The target is the chromo domain-containing protein of Corchorus olitorius.

Target sequence: MSRSKATRTAISMKLPSQRRVEEILADRTSIVRRKPTHEYLVKWQGLGSEEVSWERALDLQAFQQKIEEFIATKSTRSSTV

Starting nanobody (numbered sequentially, not by an antibody scheme): QVQLQESGGGLVQAGGSLRLSCAGSGRTSSIDYMAWFRQAPGKEREFVSSITVEDGSTVYRDSVKGRFTIARDNAANAVYLQMNSLKPEDTAVYYCAASLRFERGFYWGQGTQVTVSS

Structure prediction before any mutation:
């Protein structure tokens, strides 16, 4: 019985540097220790959607095309107004 | 330490609409991202839509753009998914997910069934 599925799984230790990004799903900006840090939510190729993780933009420079695809598809707001 | 509860699923004919709701409880003040995923029988759970709390940015899976709308209730730490023009391929268990500020992982609800008949 699991009360939470938010996991800090160790399986990601070597995978981000060797796995390809399948898709960027979201972004956020954290202000930690006086500095904005931009992060992207990554769906990893070959892993299930439960293995999505927030990764720093600095760690994703090799996947700029995926980031640009995400930016191009990003809606700014709900259109219900 | 966040609990998520989905509701609003059901049976609907193709072309119909449903609105899913997800309410959070527990340490909800740290939530900075909420999303909907779905899983059809025998398939991998897949991303549907998300909303970022900070600026209200939304993202949609391509196959649902123009048909589904995600929105967040400011006061309730709740998220909704308005699903219009439903197709049989949208049949799945829909899961609400949330991440907390400074955590890399996610909290998941137990899911709500959506069945779209042709």
């Amino acid at each position: 019985m699991s009360r939470s599925k938010a996991t800090r799984t160790a399986i990601s230790m070597k995978l981000p540097s060797q796995r390809r990004v399948e898709e960027i799903l979201a972004d956020r900006t954290s202000i930690v220790r006086r500095k904005p840090t931009h992060e992207y939510l990554v769906k990893w190729q070959g892993l299930g959607s439960e293995e999505v993780s927030w990764e720093r933009a600095l760690d994703l420079q090799a996947f700029q095309q995926k980031i640009e695809e995400f930016i191009a598809t990003k809606s700014t707001r709900s259109s219900t107004v | 330490q966040v609990q998520l509860q989905e509701s609003g699923g059901g049976l609907v004919q193709a072309g119909g609409s449903l609105r899913l709701s997800c309410a959070g409880s527990g340490r909800t003040s740290s939530i900075d991202y909420m999303a909907w995923f779905r899983q059809a029988p025998g398939k991998e759970r897949e991303f549907v839509s998300s909303i970022t709390v900070e600026d209200g940015s939304t993202v949609y899976r391509d196959s649902v753009k123009g048909r589904f709308t995600i929105a967040r209730d400011n006061a309730a730490n709740a998220v909704y998914l308005q699903m219009n023009s439903l197709k049989p391929e949208d049949t799945a268990v829909y899961y609400c997910a949330a991440s907390l500020r400074f955590e890399r992982g996610f909290y998941w609800g137990q899911g709500t069934q959506v069945t779209v008949s042709s």

All structures and binding outcomes here are predictions, with no experimental measurements behind them.

## Mutant 1: Y33->S/S50->R

Y33->S in the binder's CDR1, together with S50->R in CDR2, is predicted to be deleterious. The pair removes an aromatic ring and adds a long cation. Neither this mutant nor the starting nanobody docks convincingly, so contacts cannot explain the difference. The starting design remains the reference, the best design so far and the parent of the next mutant.

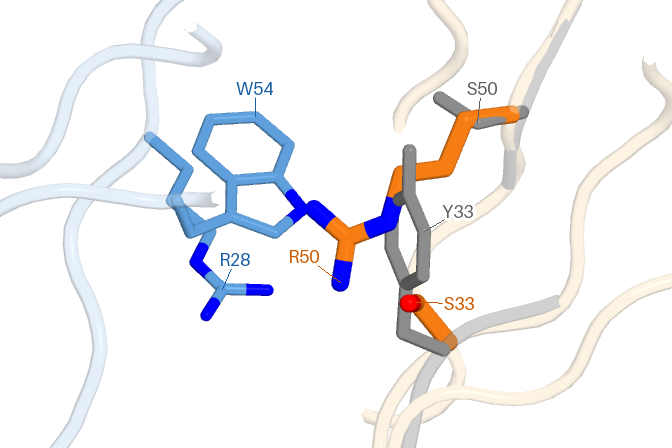
Y33->S/S50->R near target R28 and W54, with old side chains in gray, new ones in orange and target residues in blue. In every panel, a dashed line is a polar contact in that particular model; the discussion ignores those that don't recur across predictions.

## Mutant 2: Y33->F/F102->G

Y33->F/F102->G is predicted to be strongly beneficial. A defined complex now emerges, with binder F33 against a hydrophobic patch formed by target A26, L41 and W54, and G102 in CDR3 grazing target R28 and S30. Losing the hydroxyl may suit that patch, and losing the ring at 102 may let the loop settle, but the two effects cannot be separated. This mutant becomes the reference.

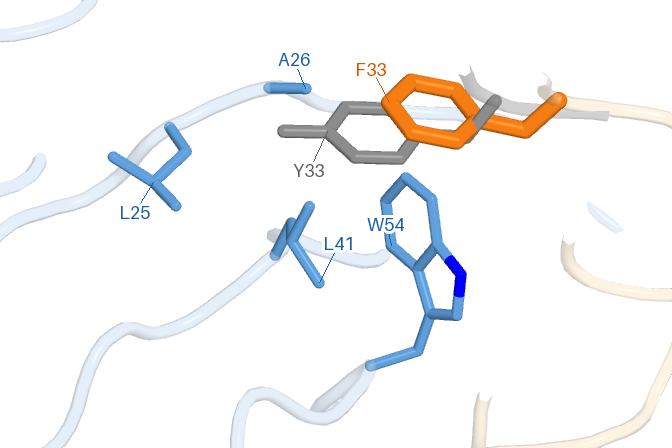
Y33->F with target L25, A26, L41 and W54.

## Mutant 3: F33->I/F106->K

The prediction for F33->I/F106->K is strongly deleterious. In the reference, binder F106 in CDR3 rests on target L41, V52 and W54, sharing a surface with binder F33. Exchanging these rings for a branched chain and a charge leaves no reliable binding mode, probably because their joint hydrophobic packing is disrupted.

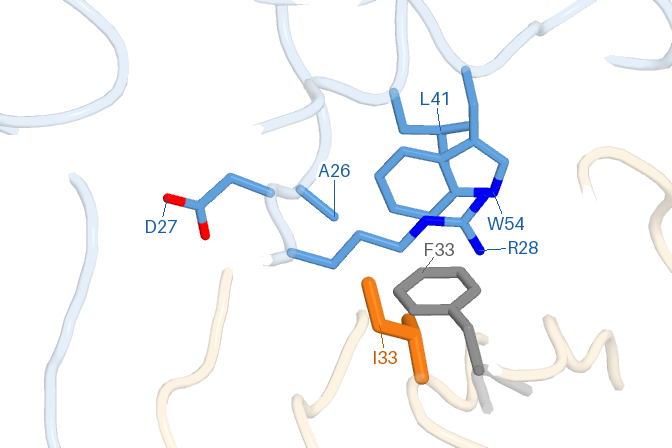
F33->I beside target A26, L41 and W54.

## Mutant 4: S57->T/L100->V

S57->T/L100->V is predicted to be deleterious. Binder position 57 in CDR2 brushes target S78 either way, and position 100 in CDR3 keeps its backbone hydrogen bond to target R28. Binder S99 even gains packing against target W54, so the contacts do not account for the decline.

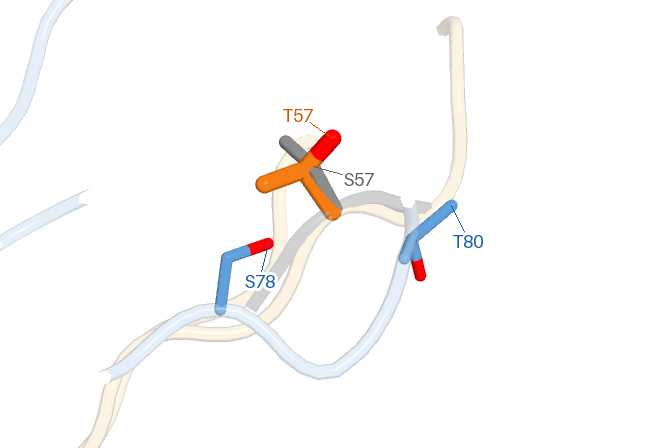
S57->T near target S78 and T80.

## Mutant 5: D32->R/T58->R

Introducing two arginines, D32->R/T58->R, is predicted to be strongly deleterious. In the reference, D32 in CDR1 forms a salt bridge with target R28, while T58 in CDR2 shares a backbone hydrogen bond with target S78. The mutant cannot be placed with confidence. Repulsion between binder R32 and target R28 is plausible, though bulk at 58 may also contribute.

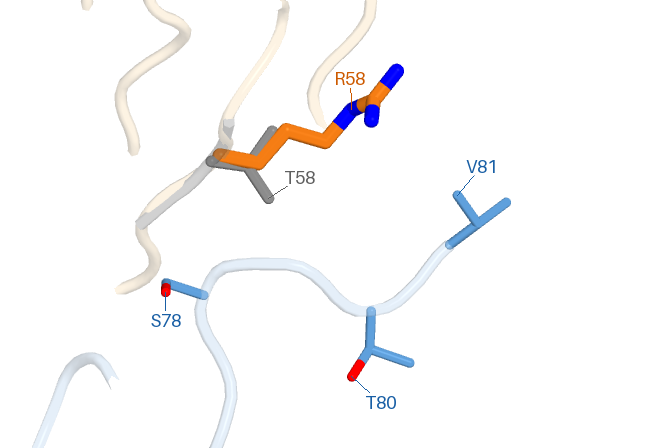
T58->R overlaid on the reference pose, with target S78, T80 and V81.

## Mutant 6: V59->F/E103->I

V59->F/E103->I has a deleterious predicted effect. Where V59 in CDR2 only skims target L25 and S78, the new ring reaches target A26, F70, K74 and R77. Binder position 103 keeps its backbone hydrogen bond to target R28. However, the nanobody shifts, its framework F37 leaves target V52, and its R104 loses a hydrogen bond to the target W54 backbone. The local gain seems to come at the expense of the wider fit.

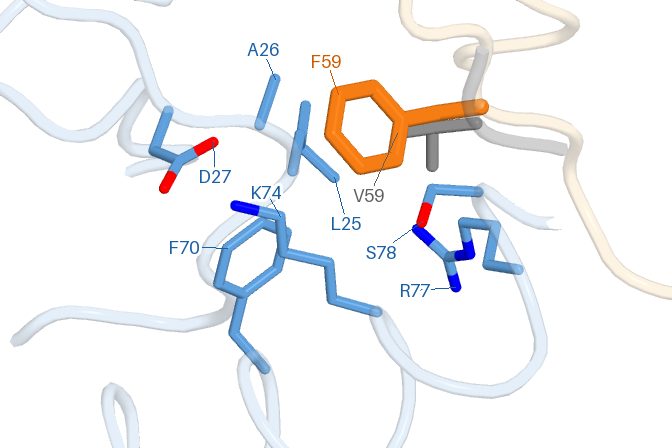
V59->F among target A26, F70, K74 and R77.

## Mutant 7: S50->N/R101->Q

Combining S50->N with R101->Q is predicted to be deleterious. Binder N50 makes only glancing contact, adding target L25 to A26. In CDR3, Q101 hydrogen-bonds to target S30 and leans on I31, whereas the arginine has no consistent partner. Binder R104 again loses its bond to the target W54 backbone, which may outweigh these additions.

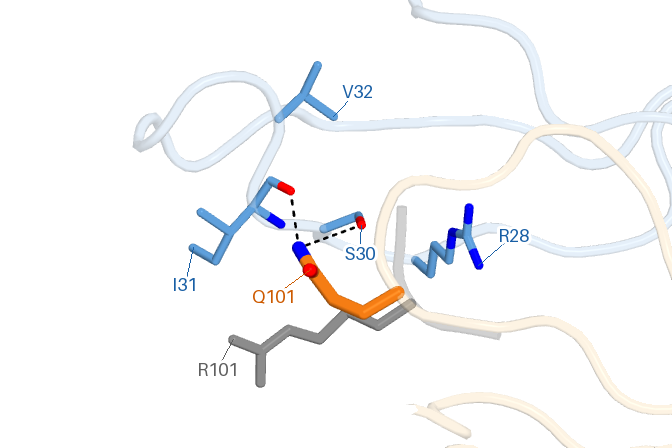
R101->Q alongside target R28, S30, I31 and V32.

## Mutant 8: S99->E/G102->F

S99->E/G102->F is predicted to be strongly deleterious. The small S99 in CDR3 hydrogen-bonds to both target R28 and W54 in the reference, and the mutant has no dependable pose. Glutamate may be too long for that space, and restoring the original ring at 102 may crowd the loop near target R28 and S30.

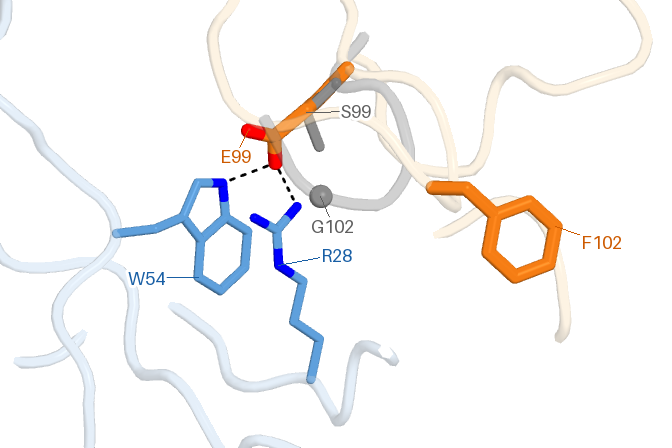
S99->E/G102->F with target R28 and W54.

## Mutant 9: S50->M/L100->I

The pair S50->M/L100->I is strongly deleterious in the prediction. Binder S50 lies just within reach of target A26, and the L100 backbone bonds to target R28, but after substitution the docking becomes uncertain. Methionine may lack room, or the branching of isoleucine may disturb CDR3.

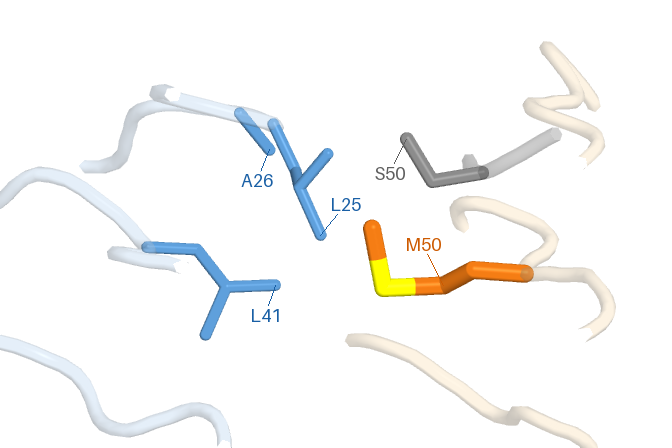
S50->M near target L25, A26 and L41.

## Mutant 10: S50->G/L100->V

S50->G/L100->V is predicted to be roughly neutral. Binder G50 loses the light contact with target A26, and V100 merely grazes target R28 instead of hydrogen-bonding to it. Binder F33 also loses target L41, and R104 its bond to the target W54 backbone. The contacts do not explain why this costs so little. Mutant 2 stays the reference.

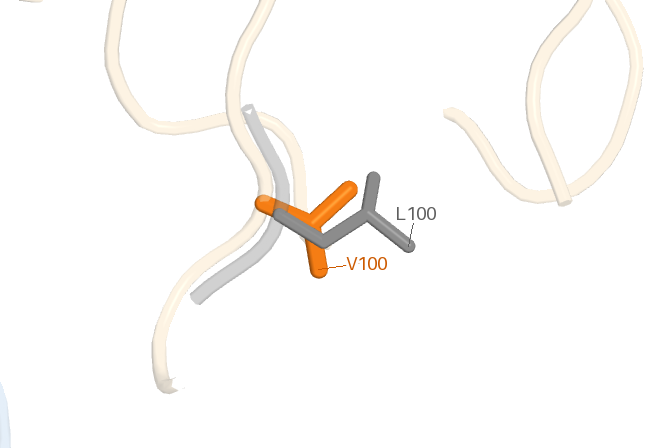
L100->V, with no target residue close enough to be drawn.

## Mutant 11: F33->Y/G56->N

Making F33->Y/G56->N is predicted to be strongly deleterious. Tyrosine still covers target A26, L41 and W54, and binder position 56 in CDR2 has no lasting contact before or after. The pose moves, separating binder E44 from the like-charged target E22, which should be harmless. An awkwardly buried hydroxyl or lost glycine flexibility could be responsible, but the contacts do not settle it.

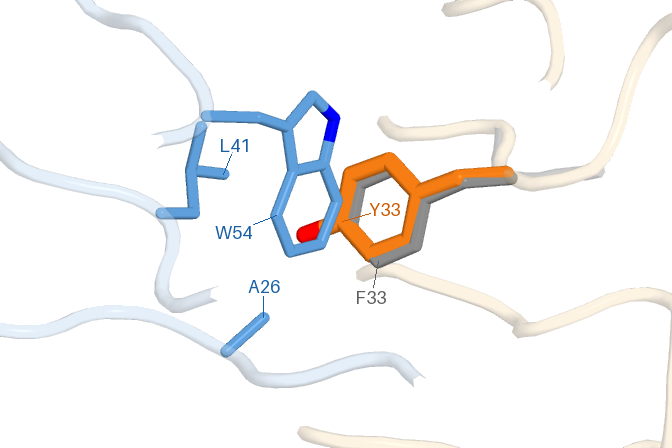
F33->Y with target A26, L41 and W54, the old binder overlaid on the new pose.

## Mutant 12: T52->V/G105->T

T52->V/G105->T is predicted to be beneficial. Binder position 52 in CDR2 loses its hydroxyl but stays in light contact with target D27, while 105 in CDR3 has no regular partner in either form. Elsewhere, binder R104 gains a hydrogen bond to target S53, and binder F37 loses its packing on target V52. The benefit may therefore be indirect, through loop shape. Both substitutions enter the reference.

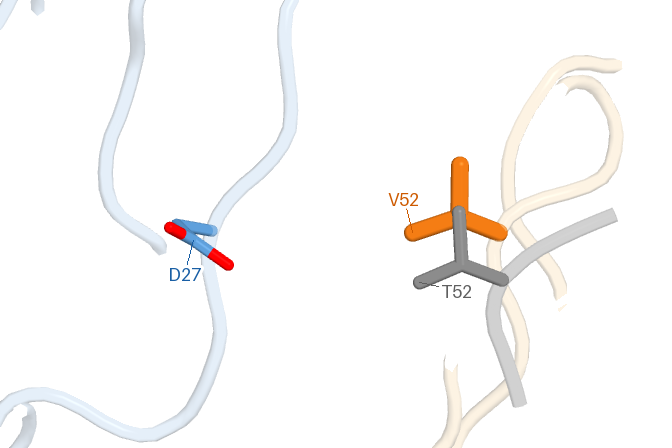
Binder T52->V next to target D27.

## Mutant 13: D32->E/F106->R

Against the new reference, D32->E/F106->R is predicted to be strongly deleterious. No convincing complex forms. Glutamate keeps the charge that pairs with target R28 but extends its reach, while arginine brings a charge to the hydrophobic target L41, V52 and W54. The latter looks more disruptive, although neither substitution is tested alone.

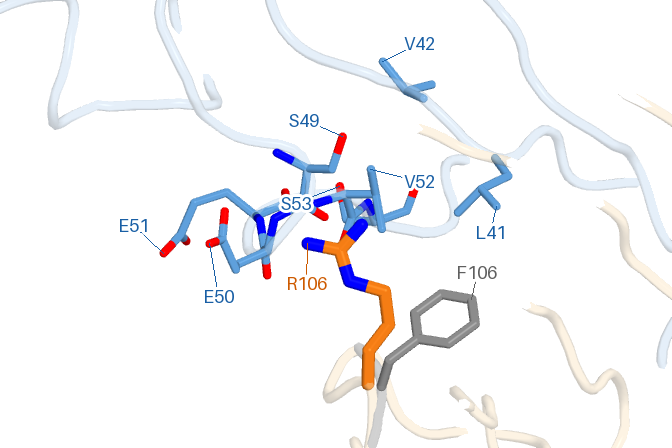
F106->R overlaid on the reference pose, near target L41, E50 and V52.

## Mutant 14: V59->K/R101->T

A strongly deleterious effect is predicted for V59->K/R101->T. Binder V59 now rests on target F70, and lysine keeps that contact while adding L25. Binder T101 hydrogen-bonds to target S30, where arginine only brushes S30 and I31. Yet binder R45 stops packing against target E50, and binder R104 loses target S53. These losses may contribute, but hardly explain so large a drop.

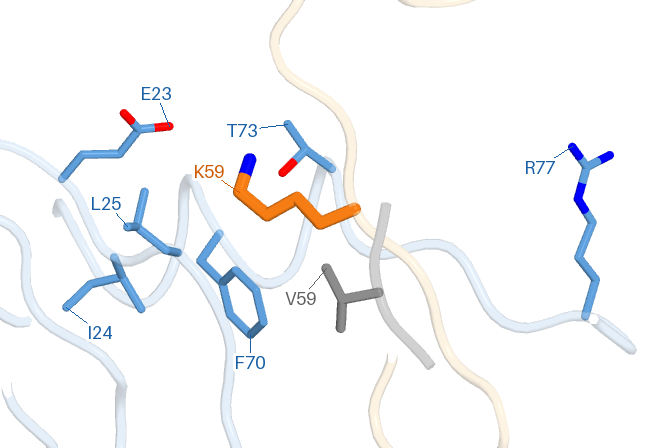
V59->K among target L25, F70, T73 and R77.

## Mutant 15: F33->L/T58->S

F33->L/T58->S is predicted to be strongly deleterious, and the pose becomes unreliable. Binder T58 has only a marginal contact with target R77 in this reference, so suspicion falls on position 33. Leucine, like isoleucine earlier, is hydrophobic but may not reproduce the fit of a flat ring against target A26, L41 and W54.

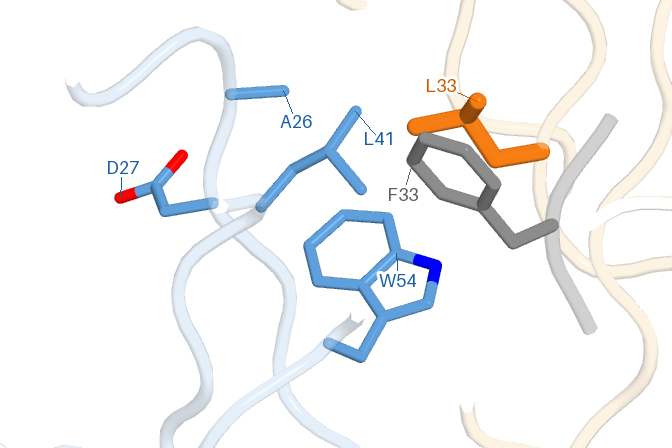
F33->L beside target A26, D27, L41 and W54.

## Mutant 16: G102->V/F106->G

For G102->V/F106->G, the predicted outcome is strongly deleterious. Valine adds bulk where the binder's glycine passes close to target R28, S30 and V32, and glycine at 106 removes the side chain covering target L41, V52 and W54. Either could explain why no clear binding mode survives.

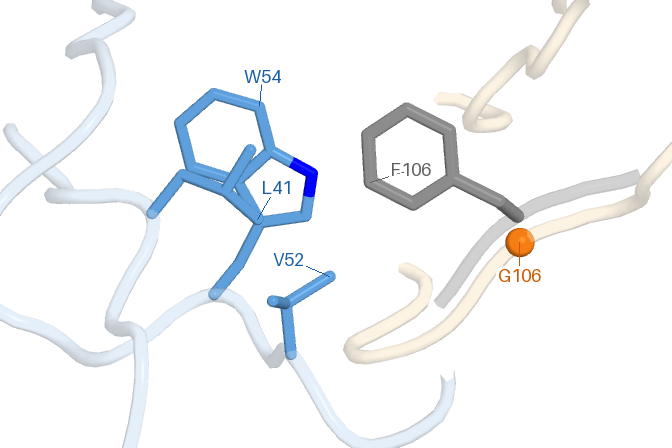
F106->G with target L41, V52 and W54.

## Mutant 17: S57->D/F106->L

S57->D/F106->L is predicted to be beneficial. Binder S57 has no stable partner in the reference, whereas D57 forms a salt bridge with target K74, despite lying near the like-charged target D27. Binder L106 keeps target V52 but gives up L41 and W54. Meanwhile, binder S99 gains packing on target W54 and loses its bond to target R28, and binder R104 loses target S53. The new charge pair may drive the gain while leucine preserves enough hydrophobic contact. Both substitutions are carried forward.

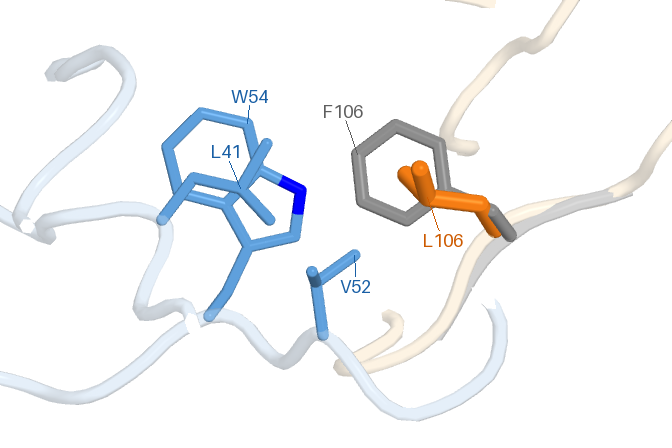
F106->L with target L41, V52 and W54, the old binder overlaid on the new pose.

## Mutant 18: D32->Q/S99->Y

D32->Q/S99->Y is predicted to be strongly deleterious. Glutamine lacks the charge for the salt bridge to target R28, and tyrosine puts a large ring where serine fits against target W54. Lost attraction, crowding or both may explain why the mutant has no trustworthy pose.

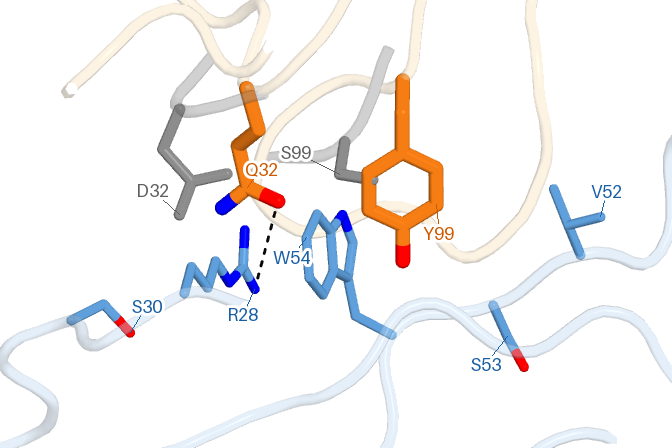
D32->Q/S99->Y with target R28, S30, V52, S53 and W54.

## The resulting design and its lessons

The best design overall is mutant 17, which carries Y33->F/T52->V/S57->D/F102->G/G105->T/F106->L. It is predicted to be far better than the starting nanobody and has a confidently modelled interface.

Final sequence: QVQLQESGGGLVQAGGSLRLSCAGSGRTSSIDFMAWFRQAPGKEREFVSSIVVEDGDTVYRDSVKGRFTIARDNAANAVYLQMNSLKPEDTAVYYCAASLRGERTLYWGQGTQVTVSS

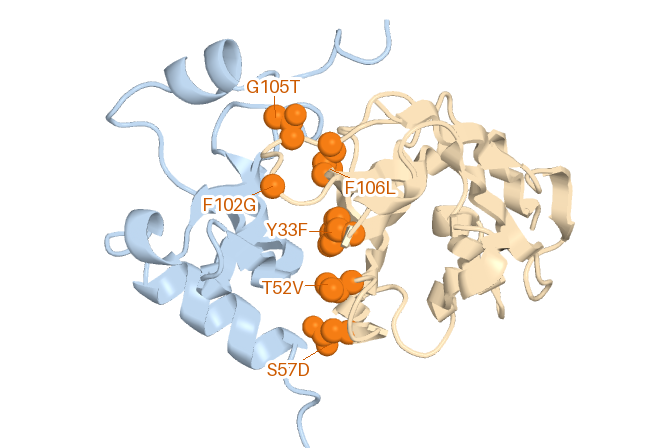
The final complex, with the target in pale blue, the binder in pale orange and side chains that differ from the start as orange spheres.

The predictions favor a binder that covers the target's hydrophobic strand surface, with phenylalanine at 33 on target A26, L41 and W54, and a nonpolar side chain such as leucine at 106 on target V52. The nanobody framework extends this cover, placing F37 and F47 on target L25, and W108 on target S49 and E50.

Around target R28, they favor aspartate at binder 32 and backbone hydrogen bonds from binder 100 and 103, with glycine at 102 and a small serine at 99 against target W54. Further salt bridges join binder D57 to target K74, binder E44 to target K43, binder R45 to target E50 and binder R104 to target E55. That last arginine also bonds to the target W54 backbone. Binder V59 packs on the target helix at F70 and K74, while binder V52 and T105 are favored as a pair despite little direct contact.

Because the substitutions come in pairs, what to avoid at any one position is an inference. The predictions disfavor mutants that replace F33 or D32, enlarge 50, 59, 99 or 102, or put a positive charge or glycine at 106. They also warn against accepting a new local contact without checking what the rest of the interface loses.